# Substitutions in a minibinder against a SiaC family protein

The starting design was a 78-residue minibinder that laid two helices against its target, a bacterial SiaC family regulatory phosphoprotein domain-containing protein.

Target sequence, possibly a single domain of the protein: MENLRIERRRDSLGVVFDAETGILTMTGSSYPENPVEFFAPLYAWLKTFIATVNRPLIVNITISYLNTSSSKCLLDFLEILDKHYEAGGSVTVNWHYEEGDEDMLETGEELCEDLLLPYQLILLPK

Starting design: STPERRTHRQFDDLENELVQFLRDVAAEKGVSEESRIFKSLLNLIDMSLFRVLRYSADINEAREVGEELKAIVRRALQ

The binder's first helix ran from target Val36 to the stretch from Asn67 to Ser69, where a target loop leads into a helix. The second binder helix covered target Thr68, Ser71, Lys72 and Leu75 and reached an acidic surface that included Asp103, Glu110 and Asp114.

All structures and effects described here were computed, and none was measured in an experiment. Each mutant carried one substitution and was compared with the template, meaning the best design up to that point.

1. L42R, in the binder's second helix, was predicted to bind more tightly than the starting design. Leu42 had made no lasting contact with the target, whereas the arginine lay against target Tyr65 and formed a hydrogen bond with it. The longer side chain and its polar tip probably brought this loop residue within reach. The mutant became the template.

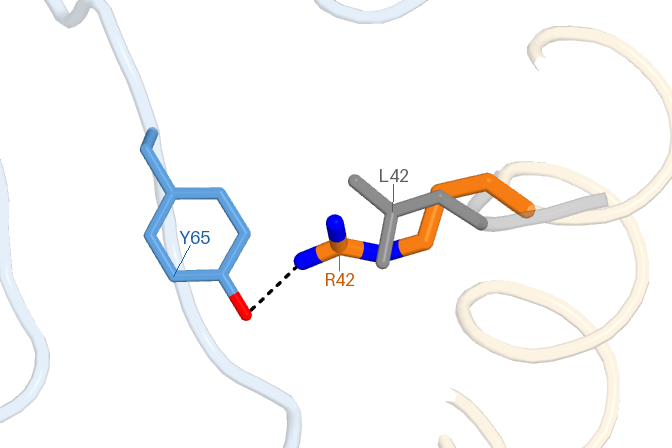
The L42R site, with the old side chain in gray, the new one in orange and target Tyr65 in blue. Dashes in these pictures mark polar contacts in a single prediction; a bond that most other predictions lack is treated as absent in the text.

2. R9D, in the first helix, left predicted binding about the same. Binder Arg9 had only grazed target Asn34, and the aspartate was similarly marginal beside target Glu33. Binder Arg5 also lost its contact with target Val36. Position 9 seemed too peripheral for even a reversal of charge to matter, and the template kept its arginine.

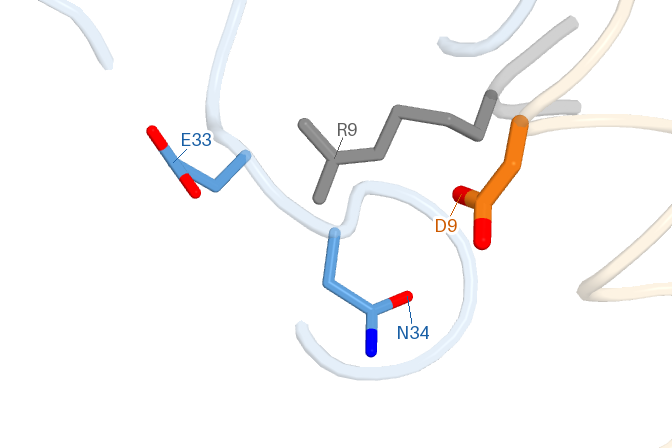
The R9D site with target Glu33 and Asn34.

3. The first-helix mutant E15H was predicted to bind more weakly and was set aside. Binder Glu15 had rested against target Asn67 and Thr68, hydrogen bonding to both the side chain and the backbone of Thr68. Histidine merely brushed target Tyr65 and Thr68, and binder Arg42 lost its hold on Tyr65. A flexible carboxylate probably suited the hydrogen bond donors at the start of the target helix better than a rigid ring did.

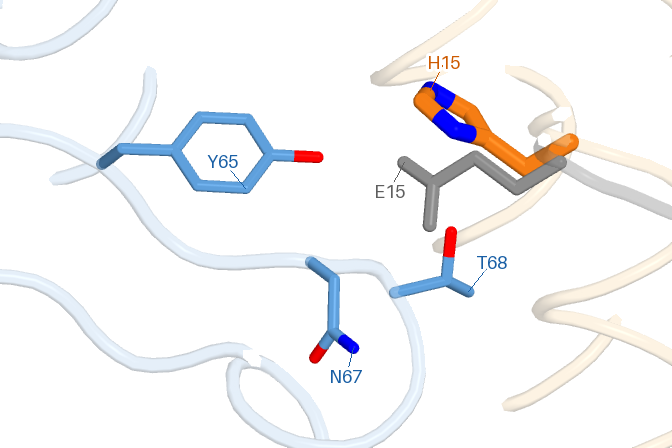
E15H beside target Tyr65, Asn67 and Thr68.

4. With R5E, near the start of the first helix, the design was predicted to bind far more tightly. The glutamate lay against target Asn34 and Val36, as the arginine had, and added a hydrogen bond to Asn34. That bond plausibly contributed, since a carboxylate is a good acceptor for an asparagine amide, although it may not explain the full size of the gain. Glu5 joined Arg42 in the template.

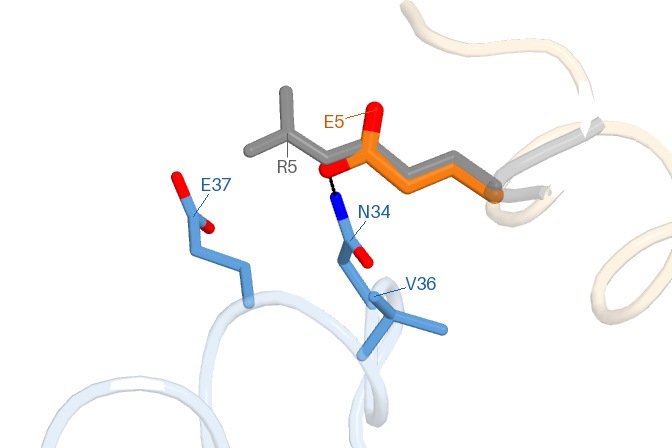
R5E with target Asn34, Val36 and Glu37.

5. D46A, in the second helix, gave a mutant that was predicted to bind better. Binder Asp46 had hardly reached target Thr68, but the alanine sat against target Asn67 and its backbone formed a hydrogen bond with Thr68. Elsewhere, binder Glu15 gained a hydrogen bond to target Tyr65, and target Asp103 gained a salt bridge with binder Arg36 and a hydrogen bond with binder Ser40. The losses included the hydrogen bonds from binder Arg42 to target Tyr65 and from binder Asn43 to target Glu106. A small, uncharged residue may have let the helix settle closer to a partly acidic surface. Ala46 was carried forward.

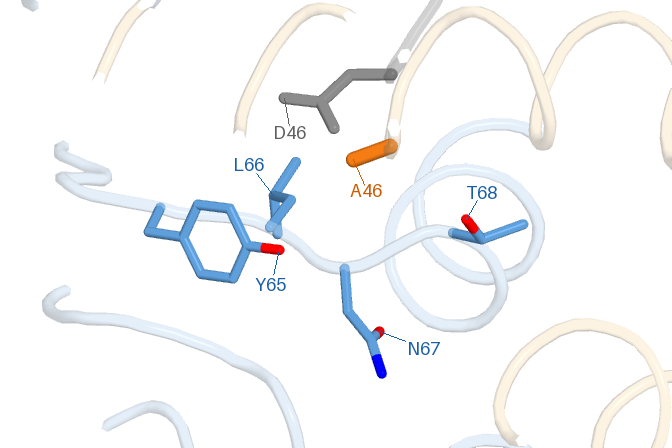
D46A with target Tyr65, Leu66, Asn67 and Thr68.

6. F50Y, in the second helix, was predicted to bind about as well as the template. Binder Phe50 had lain against target Ser71, Lys72, Leu75 and Leu111. Tyrosine kept these neighbours and also touched target Thr68 and Glu110. The ring common to both residues probably did the useful work, since the wider contact brought no clear benefit. Phe50 stayed.

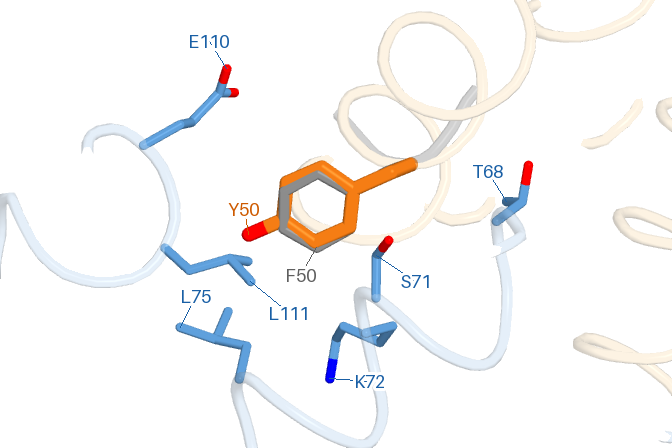
F50Y among target Thr68, Ser71, Lys72, Leu75, Glu110 and Leu111.

7. Predicted binding was essentially unchanged by R54K, late in the second helix. Like the arginine, the lysine leaned on target Leu75 and formed a salt bridge with target Asp114. Either long, positive side chain appeared to serve, even though the salt bridge between binder Arg36 and target Asp103 was lost in this mutant. The template retained Arg54.

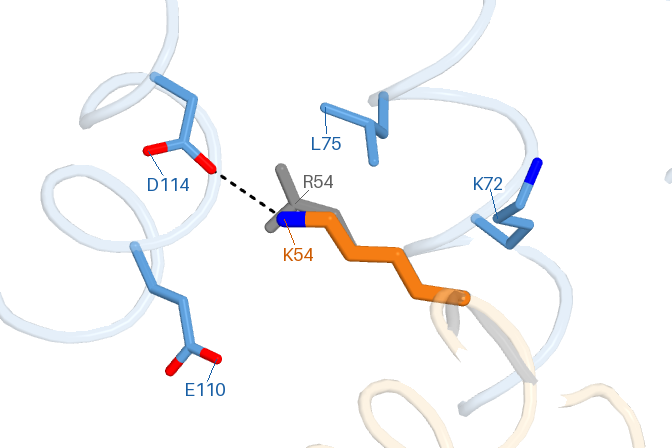
R54K with target Lys72, Leu75, Glu110 and Asp114.

8. The second-helix mutant F50V was predicted to bind worse. Valine touched target Thr68 and Ser71 but fell short of Lys72, Leu75 and Leu111, which the phenylalanine had reached. Polar contacts also shifted, with binder Arg42 engaging target Asp103 while binder Arg36 and Ser40 let go of it. Taken with the tolerance of tyrosine, this suggested that a large ring was needed to reach the target's leucines. Valine was not adopted.

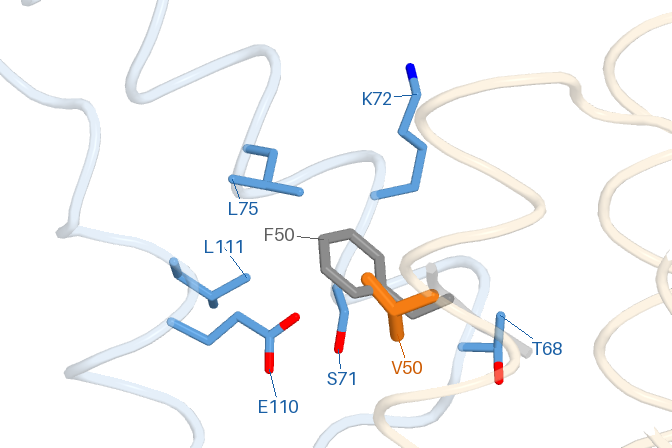
F50V among target Thr68, Ser71, Lys72, Leu75, Glu110 and Leu111.

9. When H8W was placed in the first helix, the design was predicted to bind more weakly. Binder His8 had fitted among target Val36, Ser69 and Lys72, with a hydrogen bond to Ser69. Tryptophan kept Val36 and Lys72 and reached target Cys73, but lost Ser69. Nearby, binder Asp12 gained a hydrogen bond to Ser69 and gave up its bond to target Asn67. The larger ring probably disturbed a polar arrangement that suited histidine, which remained in the template.

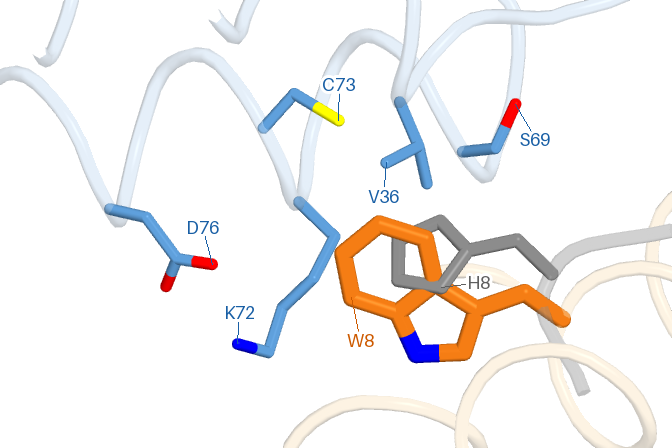
H8W with target Val36, Ser69, Lys72, Cys73 and Asp76.

10. A46P, in the second helix, was predicted to bind worse than the template. The alanine's contact with target Asn67 and its backbone hydrogen bond to target Thr68 disappeared, leaving proline only skimming target Leu66 and Thr68. Binder Arg36 and Ser40 also parted from target Asp103. Proline lacks a backbone amide hydrogen and tends to bend helices, either of which could have spoiled the close approach seen with alanine. Ala46 was kept.

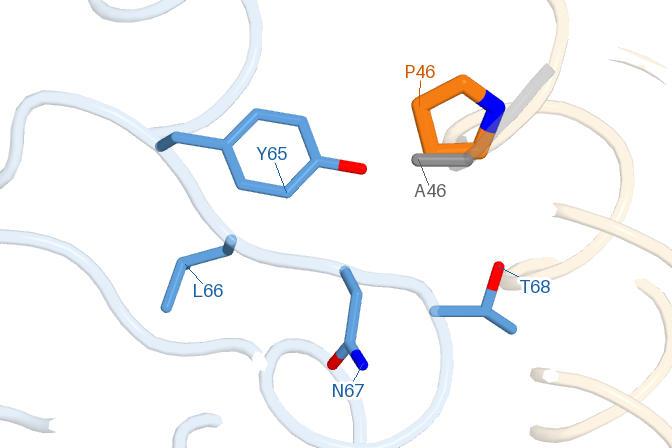
A46P with target Tyr65, Leu66, Asn67 and Thr68.

11. R42K, in the second helix, made no appreciable difference to predicted binding. Lysine lay against target Tyr65 just as arginine did in this template, where the earlier hydrogen bond was already absent. Both long, basic residues made a contact that leucine had not, so reach probably mattered more than the particular end group. Arg42 stayed in place.

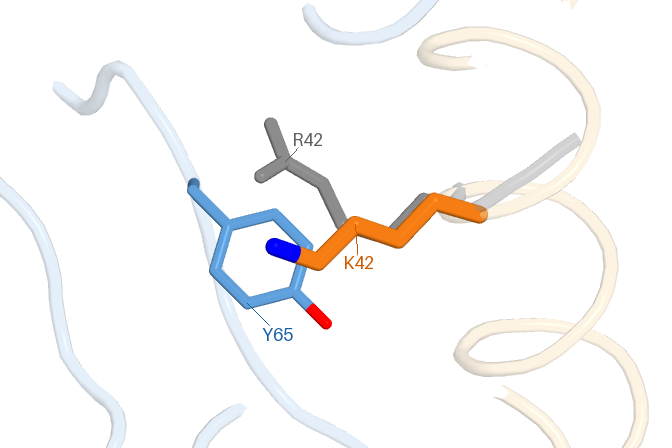
R42K beside target Tyr65.

12. The mutant carrying Y55R, late in the second helix, was predicted to bind much like the template. Binder Tyr55 had made only glancing contact with target Asp114, and the arginine found no consistent partner. An acidic residue in the vicinity was evidently not enough to produce a salt bridge. The substitution was not carried forward.

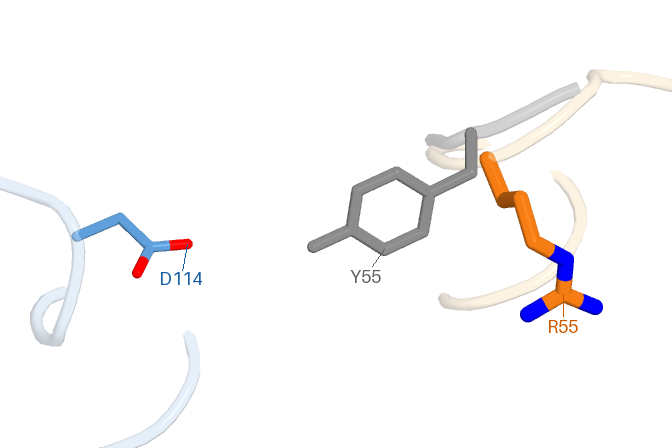
The Y55R site with target Asp114.

13. F11I, in the first helix, was predicted to bind far more weakly and was discarded. Both phenylalanine and isoleucine touched target Thr68, so the direct contacts did not explain the size of the drop. Elsewhere, binder Glu15 lost its hydrogen bond to target Tyr65, and binder Arg36 its salt bridge with target Asp103. The flat ring may have covered Thr68, or braced the binder's helices, in a way that a branched side chain could not.

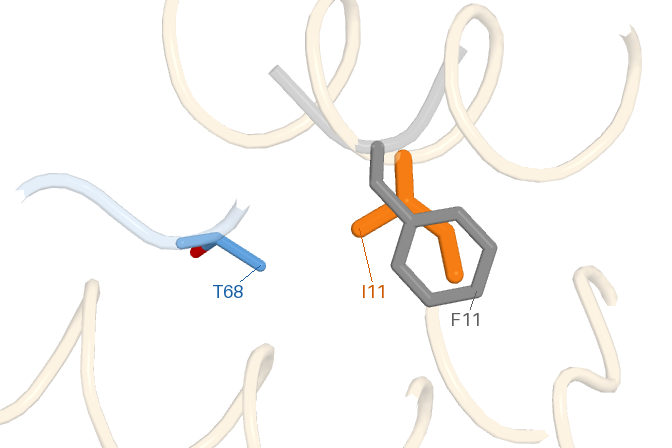
F11I beside target Thr68.

14. With N43F in the second helix, the binder was predicted to bind worse. Its Asn43 had touched target Asp103 and hydrogen bonded to target Thr107. Phenylalanine stayed against Asp103 but could not make that bond. Binder Arg36 and Ser40 lost their links to Asp103, and binder Ala46 came away from target Asn67. A bulky nonpolar ring probably crowded this polar patch, and Asn43 was retained.

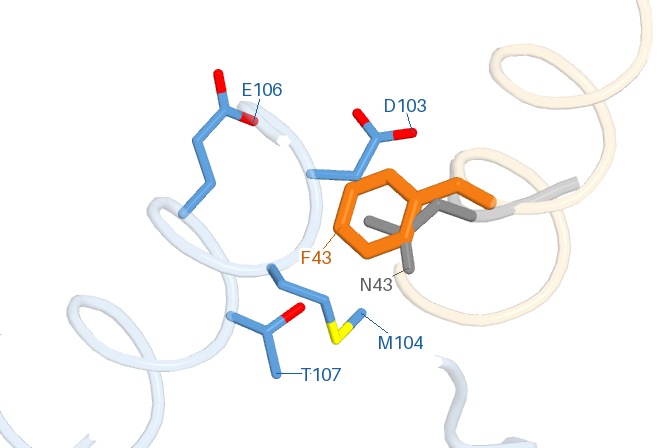
N43F with target Asp103, Met104, Glu106 and Thr107.

15. R51Q, in the second helix, was predicted to bind neither clearly better nor clearly worse. Binder Arg51 had rested on target Glu110 and formed a salt bridge with it, and glutamine offered a hydrogen bond to the same residue. A neutral donor therefore seemed an adequate partner for this carboxylate. The template was unchanged.

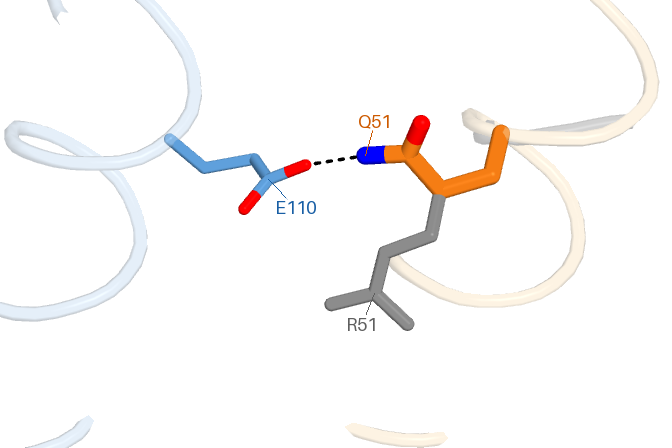
R51Q beside target Glu110.

16. Predicted binding stayed about level with D12N, in the first helix. Binder Asp12 had hydrogen bonded to target Asn67 and to the backbone of target Ser69, against which it also lay. Asparagine kept only the bond to Asn67. Binder Phe50 meanwhile gained contact with target Thr68 and Glu110, which may have offset the loss. The negative charge did not appear essential, but the template kept Asp12.

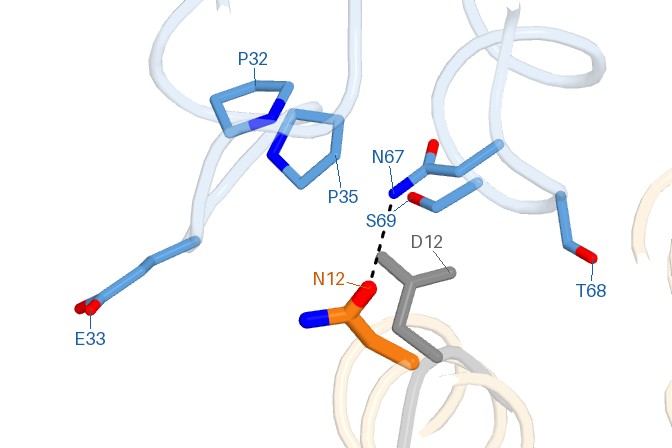
D12N with target Pro32, Glu33, Pro35, Asn67, Thr68 and Ser69.

17. D12E, at the same position, was predicted to bind about as tightly as the template. The longer glutamate gave up the aspartate's bonds to target Asn67 and the Ser69 backbone. It lay against target Pro35 and Ser69 and hydrogen bonded to the serine side chain. This part of the target apparently offered polar residues alternative arrangements of similar value. The substitution was not adopted.

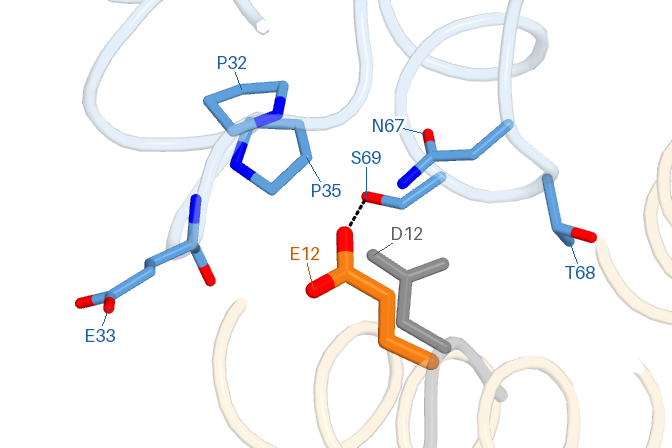
D12E with target Pro32, Glu33, Pro35, Asn67, Thr68 and Ser69.

The best design overall was mutant 5, which combined L42R, R5E and D46A. It was predicted to bind far more tightly than the starting design, and its interface was modelled with confidence.

Final design: STPEERTHRQFDDLENELVQFLRDVAAEKGVSEESRIFKSLRNLIAMSLFRVLRYSADINEAREVGEELKAIVRRALQ

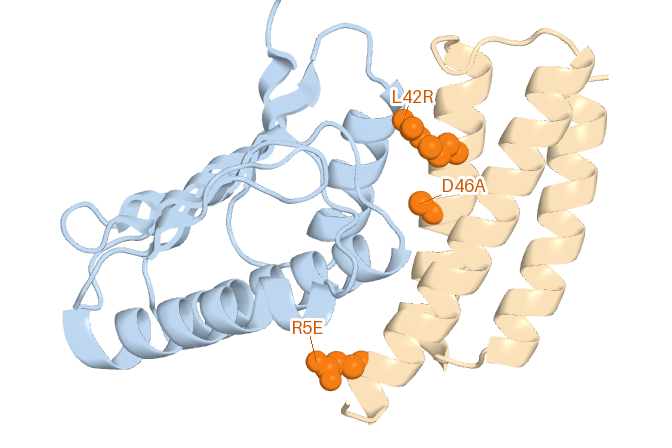
The whole final complex, with the target in pale blue, the binder in pale orange and the side chains that differ from the start as orange spheres.

Against this target, the predictions favored a binder that fitted closely around target residues Tyr65 to Ser69. On the binder's first helix, this meant an aromatic Phe11 over target Thr68, Glu15 hydrogen bonding to that same threonine, and a compact, polar His8 at target Ser69. Binder Glu5, which hydrogen bonded to target Asn34, was strongly preferred to arginine. On the second helix, the predictions favored a long, basic residue at position 42 against target Tyr65, a small alanine at 46 against target Asn67, and a polar Asn43 beside target Asp103 and Thr107. Binder position 50 called for an aromatic ring, either phenylalanine or tyrosine, to reach target Leu75 and Leu111.

The predictions allowed more freedom at other binder positions: aspartate, asparagine or glutamate at 12, arginine or glutamine at 51 opposite target Glu110, and arginine or lysine at 54 opposite target Asp114. The substitutions tried at the binder's peripheral positions 9 and 55 mattered little. The changes to avoid, as computed, were replacing the rings at 11 or 50 with branched aliphatic residues, putting bulky aromatics at 8 or 43, exchanging Glu15 for histidine, and placing aspartate or proline at 46.